Mutating a nanobody against a fungal Sen15 domain protein

The starting design was a 117-residue nanobody (VHH) that sat side-on against a mostly helical surface of its target, a tRNA-splicing endonuclease subunit Sen15 domain-containing protein from Agaricomycetes. Every structure and outcome here came from computational prediction, and nothing was measured.

Target sequence: MFTPATHPSAEILAPLLSKYPATSSSLFQVYNDVRYAQSWTDVQVVDLGERGAVKGKRSDTDEDEPETSYVVPCRISETISFSWIQEAFSALDGPEAVYLGITADDSSVVYYKLSKGIVKPPL

Starting nanobody: QLQLVESGGGLVQAGGSLRLSCTASGSTGGMGWFRQGPGKEREFVAYIVVRDGETYYADSVKGRFTISRDNAKNTLYLQMNSLKSEDTAVYYCAALVRELGRYKTVWGKGTRVTVSS

A model of the two together, with the target as the first chain:
Amino acid sequence: MFTPATHPSAEILAPLLSKYPATSSSLFQVYNDVRYAQSWTDVQVVDLGERGAVKGKRSDTDEDEPETSYVVPCRISETISFSWIQEAFSALDGPEAVYLGITADDSSVVYYKLSKGIVKPPL
Amino acid sequence: QLQLVESGGGLVQAGGSLRLSCTASGSTGGMGWFRQGPGKEREFVAYIVVRDGETYYADSVKGRFTISRDNAKNTLYLQMNSLKSEDTAVYYCAALVRELGRYKTVWGKGTRVTVSS
């Protein structure tokens, strides 16, 4: 049967959920999906200065020590501007790629990979 | 499949109190409340870890709202005191559940709270 979420998960999330209320539902959904549904390892939250993000090591790679991947949560209804995407790349120490974790009201999460360079909005 | 059913919403005067309930049809590890006010995004209100009883609150409600859970009834509560007009919102119950070997966030359908001045 279902295993309850652990205390460390809630403790990690709560400061950023409170700090960034407008994106808190997206961060909540993405964190739980990455940590518990996709079972990434070394999962941590990152403060980007205007929203929270998630980083960790993917479990679906062939590598023994996969590189850190980053997911920036946003809701499907949000307008995705060029400036906040570039700021996310900068705040995350310039990774080669970042995932947008796009959340919807039906509890679904869709991931869209953005690579370093020129990035178009997903719509 | 886990179902979350909220109740207790309504119209209340500023400074008043209201208690929301959310009944879960199965086990959850953690449960919480989010809210969506007019023209705003759905935002965090409070969260409780079912196993330990540890609680977490958004700064905007700290000291005024209390989250709690009755394990025997599988029911999450939100006691809202000293209500303000900015607390007007649809309040959603949320839980982390495992479904078909995967975890996901499940949301209730929401209960409307209107705080009149």
């Amino acid at each position: 049967m279902f295993t309850p979420a652990t205390h460390p998960s809630a403790e990690i999330l709560a400061p950023l959920l409170s700090k960034y209320p407008a994106t808190s539902s997206s961060l909540f959904q993405v964190y739980n999906d990455v940590r518990y549904a996709q079972s990434w390892t070394d999962v941590q939250v990152v403060d980007l200065g205007e929203r929270g993000a998630v980083k960790g090591k993917r479990s679906d790679t062939d590598e023994d020590e996969p590189e850190t991947s980053y997911v920036v949560p946003c809701r499907i209804s949000e307008t995705i501007s060029f400036s906040w995407i570039q700021e996310a790349f900068s705040a995350l120490d310039g990774p080669e790629a970042v995932y947008l974790g796009i959340t919807a009201d039906d509890s679904s999460v869709v991931y869209y990979k953005l690579s370093k360079g020129i990035v178009k909005p997903p719509l | 499949q886990l179902q979350l059913v909220e109740s207790g919403g309504g119209l209340v005067q500023a400074g008043g109190s209201l208690r929301l309930s959310c009944t879960a049809s199965g086990s959850t590890g953690g449960m919480g409340w989010f809210r969506q006010g007019p023209g705003k995004e759905r935002e965090f209100v409070a969260y409780i870890v079912v196993r330990d009883g540890e609680t977490y609150y958004a700064d905007s409600v700290k000291g005024r709202f209390t989250i709690s859970r009755d394990n025997a009834k599988n029911t999450l509560y939100l006691q809202m005191n000293s209500l303000k007009s900015e607390d007007t919102a649809v309040y959603y119950c949320a839980a982390l559940v495992r479904e078909l070997g995967r975890y996901k966030t499940v949301w209730g359908k929401g209960t409307r709270v209107t705080v009149s001045s």

Numbering is sequential along each chain and follows no antibody scheme. In the nanobody's framework, F34 lay against target S24, S25 and F28, F44 against target L17, and Y47 against target A10 and F28. Binder E41 formed a salt bridge with target R75, while binder Y56 covered target A10, E11 and A14. In and around CDR3, L96 met target N32 and Y36, Y103 met target Y36 and A37, T105 rested on target F28 and Q29, and W107 on target S25, Q29 and S107. All mutations were in the nanobody, and each variant was made from the running best and compared with it.

L96D came out far behind the starting design in the prediction. The leucine had packed against N32 and Y36 on a target helix, and with aspartate the nanobody could not be placed reliably. A charged group is costly to take out of water, and it was probably a poor partner for the tyrosine ring.

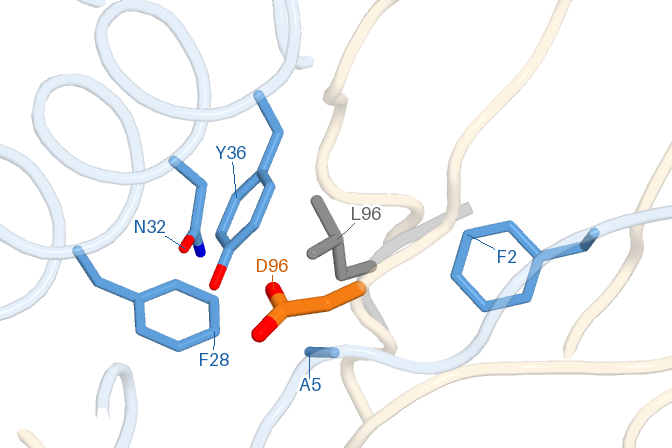
L96D laid onto the earlier pose near target F28, N32 and Y36, with the old side chain gray, the new one orange and target residues blue. Each close-up shows one of several predicted models, with close polar atoms joined by dashes; the text counts only contacts that most of the models share.

L96M also finished behind, though by less. Again, no dependable pose replaced the one in which leucine touched target N32 and Y36. Methionine is hydrophobic but longer, unbranched and more flexible, which suggested that shape mattered here too.

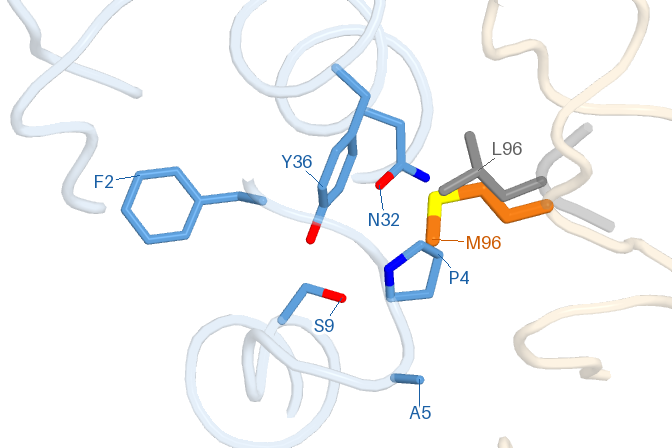
L96M with target F2, P4, N32 and Y36.

T105L+V106N came out far ahead and became the running best. Binder L105 kept the threonine's packing against target F28 and Q29, although a backbone hydrogen bond to target S107 was absent from this model. Binder V106 had only grazed target S107, and the asparagine made no consistent contact. A larger nonpolar side chain beside the F28 ring was a plausible source of the gain, but neither mutation was tested alone.

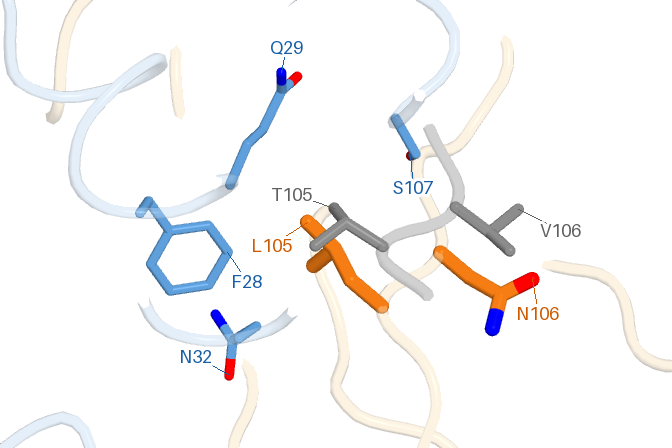
T105L+V106N beside target F28, Q29, N32 and S107.

With L96Y, the design fell far behind the new running best. The leucine's fit against target N32 and Y36 gave way to an uncertain pose. Two tyrosines can stack well, but this spot may have lacked room for a second ring.

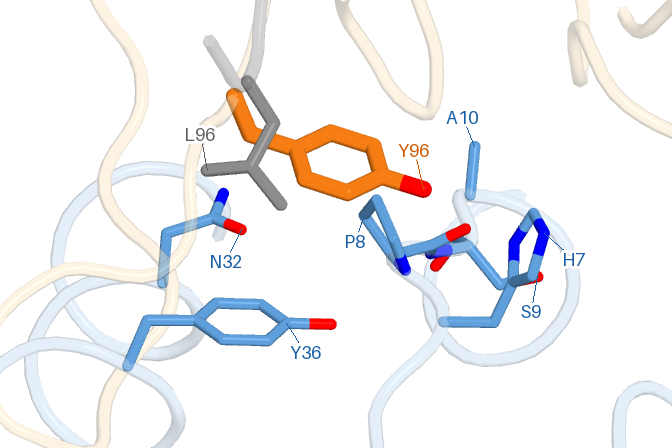
L96Y laid onto the earlier design's pose, near target H7, S9, N32 and Y36.

V49I+Y103F landed behind in the prediction. Binder position 49, previously clear of the target, now brushed target A10, and binder F103 kept the contact with target Y36 while adding target F2. Hydrogen bonds appeared from binder D59 to target S18 and from binder R102 to the backbone of target A37, but binder L96 lost its packing against Y36. That loss may have outweighed the additions, though it could not be traced to either mutation.

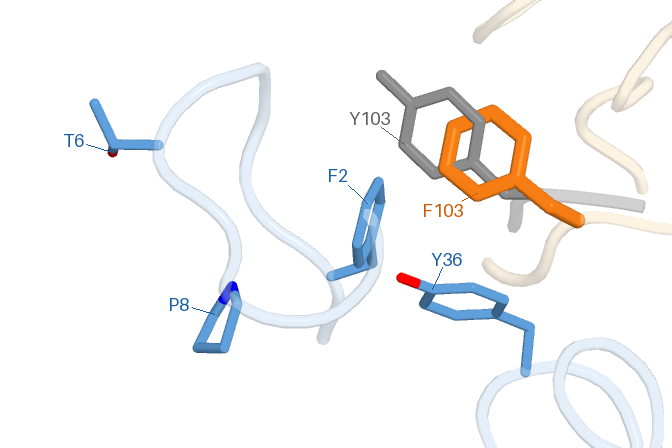
Y103F with target F2, T6, P8 and Y36.

G29Y trailed the running best by a wide margin. This CDR1 glycine had made no regular contact, whereas the tyrosine reached target A5. Binder R42 also gained a salt bridge with target D105, and binder Y103 reached target P4. These added contacts did not explain the setback.

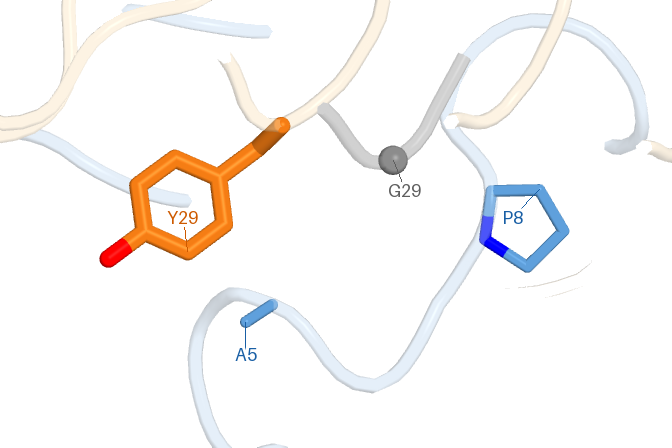
G29Y near target A5 and P8.

G30W+Y56H came out far behind as well. Binder G30 had been off the interface and Y56 had covered target E11 and A14, but the variant had no trustworthy pose to compare. The bulk of tryptophan, the smaller and more polar histidine ring, or both could have been responsible.

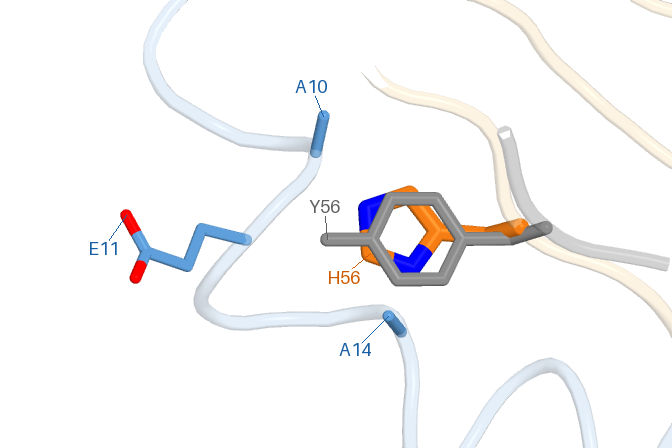
Y56H beside target A10, E11 and A14.

G29L+Y103D put the design far behind in the prediction. Binder G29 had had no steady partner, while Y103 had leaned on target Y36, and after the mutations the nanobody's placement was unreliable. As in L96D, a carboxylate had replaced a side chain that packed against Y36, although here the new leucine might have shared the blame.

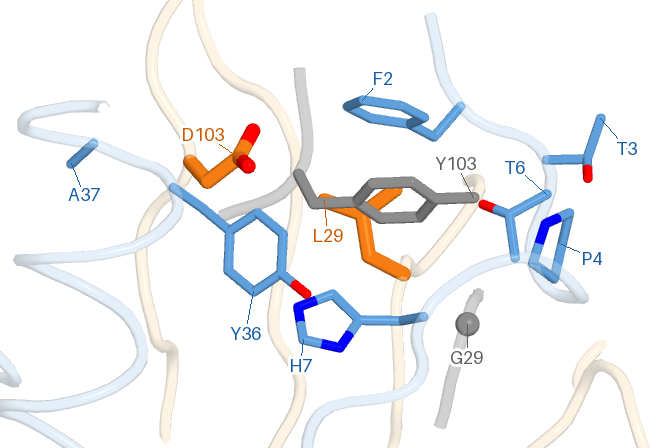
G29L+Y103D with target F2, P4, H7, Y36 and A37.

G30I came out ahead and was carried forward. Where glycine had offered no side chain, isoleucine packed against target F28, Y31 and Y36. The framework gained contacts too, with binder F44 reaching target A14 and binder Y47 touching target L13 and hydrogen bonding to the A14 backbone. The gain belonged to this mutation alone, probably because a branched hydrocarbon suited that cluster of aromatic rings.

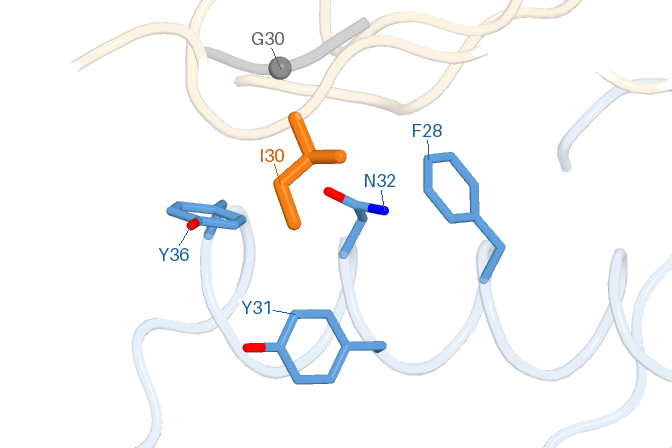
G30I with the old binder laid onto the new pose, among target F28, Y31, N32 and Y36.

I30G+N106V, which restored two original residues, fell behind. Binder position 30 lost its contacts with target F28, Y31 and Y36, while position 106 only skimmed target S107 with either side chain. The nanobody shifted and the recent gains at its F44 and Y47 disappeared. New hydrogen bonds from the binder's Y57 backbone to target S18 and from its W107 to target S107 apparently did not compensate. This agreed with the benefit seen for G30I alone.

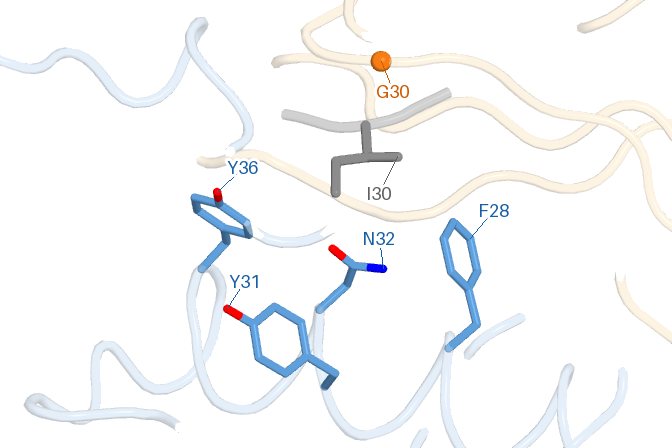
I30G near target F28, Y31, N32 and Y36.

L96V finished about level with the running best, so leucine stayed. Valine packed against target N32 and Y36 just as leucine had. Set beside aspartate, methionine and tyrosine, it suggested a site suited to compact, branched, nonpolar side chains, although valine was tested with binder I30 already in place.

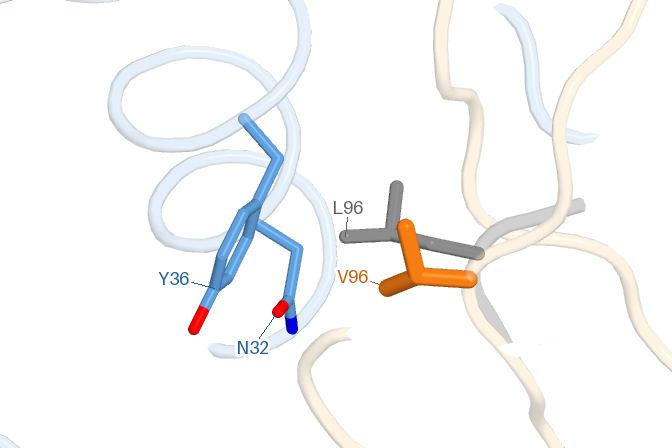
L96V beside target N32 and Y36.

K104H was also roughly a tie and was not kept. The lysine had rested on target S107, and the histidine made no lasting contact. That particular contact therefore seemed to contribute little to predicted binding.

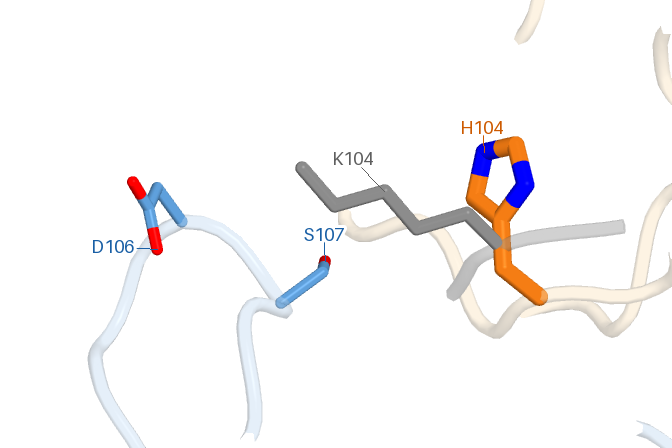
K104H near target D106 and S107.

G29V+V49I moved ahead in the prediction and became the running best. Binder V29 packed against target Y36, which the glycine had only grazed, while position 49 had no steady contact before or after. Some contacts went missing: binder I30 with target Y31, binder F34 with target S24, and the hydrogen bond from binder Y47 to target A14. Better coverage of Y36 by a small branched residue was the most visible explanation, but an indirect effect of I49 could not be excluded.

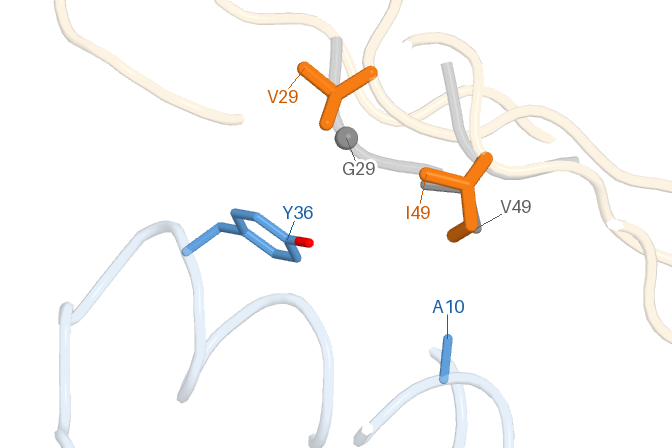
G29V+V49I with target A10 and Y36.

I30G+I49P dropped far behind. The packing of binder I30 against target Y36 vanished, and proline at 49, like isoleucine, stayed off the target. The pose moved and binder Y47 parted from target L17. Proline lacks a backbone NH and may have disturbed the strand carrying Y47, adding to the cost of losing I30.

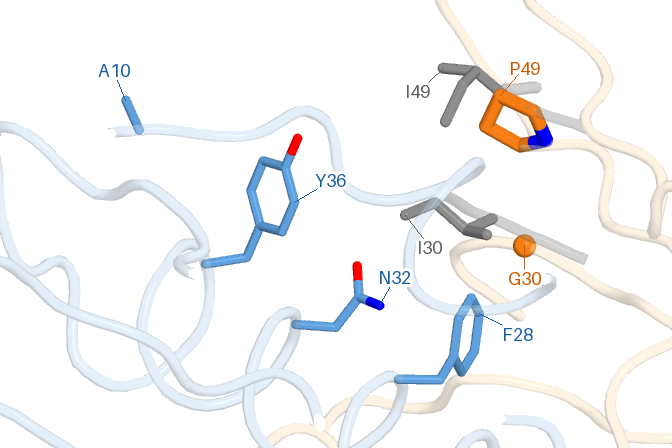
I30G+I49P near target A10, F28, N32 and Y36.

L96N+L105V came out behind. Binder N96 hydrogen bonded to target N32 in place of the leucine's packing against N32 and Y36. Binder V105 kept target Q29 and the backbone hydrogen bond to target S107, which L105 had by then regained, but touched target N32 instead of F28. Elsewhere, binder F34 recovered target S24 and binder W107 hydrogen bonded to target Q29. Both mutated positions had let go of an aromatic ring, and the new contacts with polar residues seemed a poor exchange.

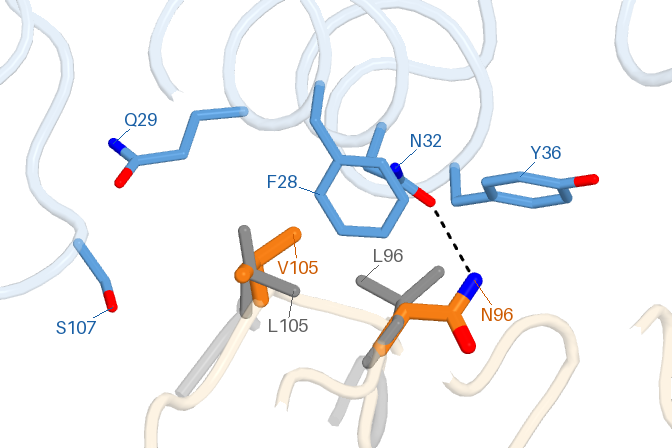
L96N+L105V among target F28, Q29, N32, Y36 and S107.

L105Y+N106L ended far behind the running best. Binder Y105 still touched target F28, but gave up target Q29 and S107 to reach target P4 and H7 and hydrogen bond to S9. Binder position 106 lost its faint contact with target S107. The nanobody shifted, separating its R42 from target S25 and its W107 from packing against Q29. Tyrosine was perhaps too large for the space leucine had filled, though its effect was not isolated.

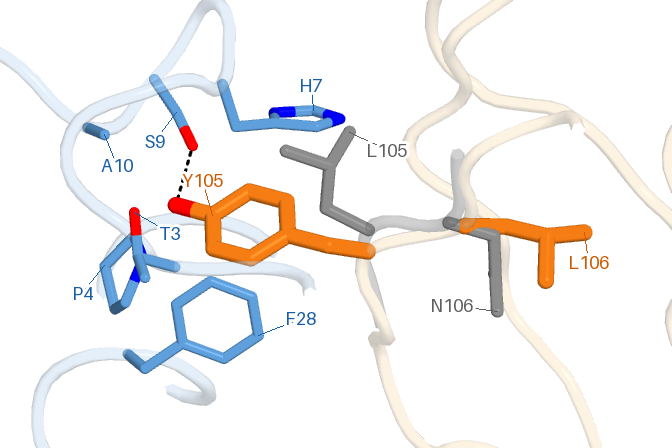
L105Y+N106L with the old binder laid onto the new pose, near target P4, H7, S9 and F28.

For Y56E+Y103W, the prediction was again far behind. Binder Y56 had covered target A14 and binder Y103 had met target Y36, and the variant yielded no convincing pose. Glutamate is a poor match for an alanine's methyl group, and tryptophan may have crowded Y36, but the two effects could not be separated.

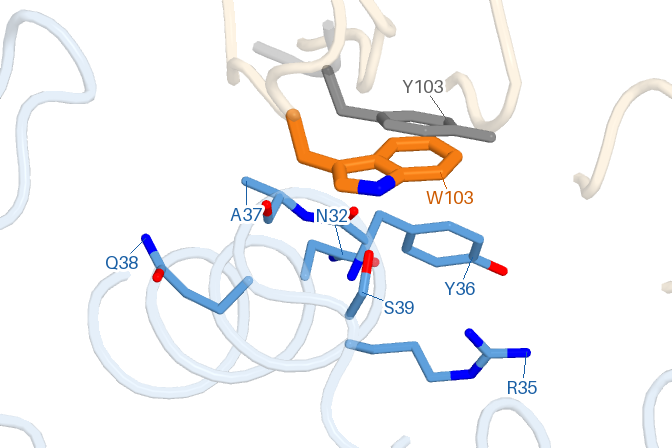
Y103W laid onto the earlier design's pose, beside target N32, R35, Y36 and A37.

T28V+I30G came out far behind. Binder position 28 made no steady contact as either threonine or valine, while glycine at 30 once more gave up target Y36. The pose shifted and binder Y47 lost target L17, despite new hydrogen bonds from the binder's R42 backbone to target S25 and from its W107 to target S107. Every variant that removed I30 had moved the pose, suggesting that this residue helped set the nanobody's orientation.

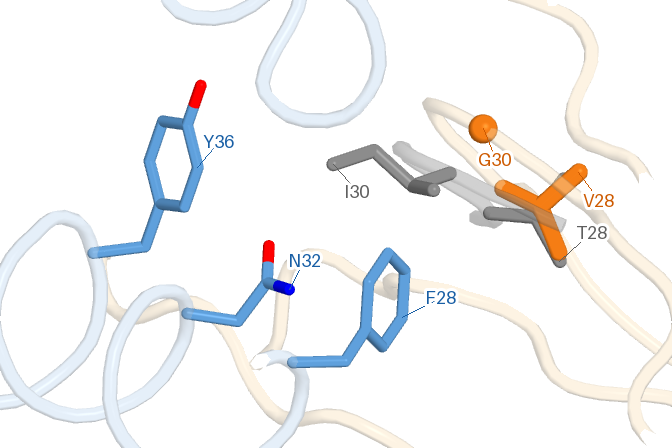
T28V+I30G near target F28, N32 and Y36.

The best design overall carried G29V+G30I+V49I+T105L+V106N. It came out far ahead of the starting design in the prediction, with a confidently modelled interface.

Final nanobody: QLQLVESGGGLVQAGGSLRLSCTASGSTVIMGWFRQGPGKEREFVAYIIVRDGETYYADSVKGRFTISRDNAKNTLYLQMNSLKSEDTAVYYCAALVRELGRYKLNWGKGTRVTVSS

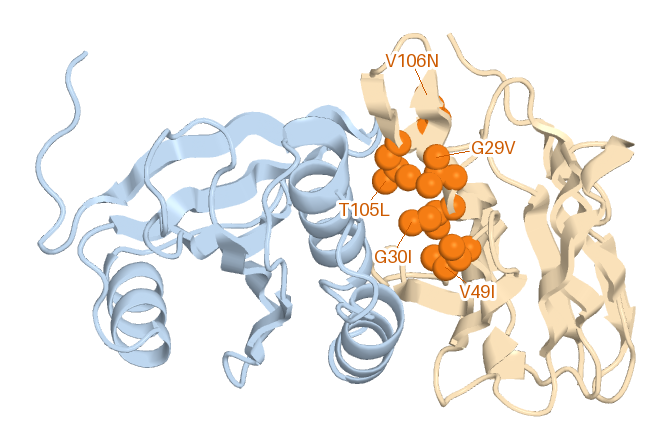
The whole final complex, with the target pale blue, the binder pale orange and the side chains that differ from the start as orange spheres.

Taken together, the predictions favored a binder that covered target F28 and Y36 with branched, nonpolar side chains of modest size. On the nanobody, that meant isoleucine at 30, the one gain shown by a single mutation, and leucine or valine at 96. Leucine at 105 and valine at 29 fitted the same pattern, though they arrived together with N106 and I49, which made little or no contact. Around them, binder Y103 stayed on target Y36 and binder W107 on target S25, Q29 and S107. The binder's aromatic F34, F44, Y47 and Y56 lined the target helices at A14, L17, S25 and F28, and its E41 kept the salt bridge with target R75. Of these supporting residues only Y56 and Y103 were mutated, always alongside another change, and those variants all fell behind.

The predictions disfavored returning binder position 30 to glycine, putting aspartate or methionine at 96, and putting tyrosine at 29 or 96. On the weaker evidence of paired mutations, they also disfavored large rings at 30 or 105, acidic residues at 56 or 103, and proline at 49. Extra hydrogen bonds and contacts near the target's N-terminus repeatedly appeared in variants that lost ground, so the modelled interface seemed to depend more on a close fit around target F28 and Y36 than on reaching additional residues.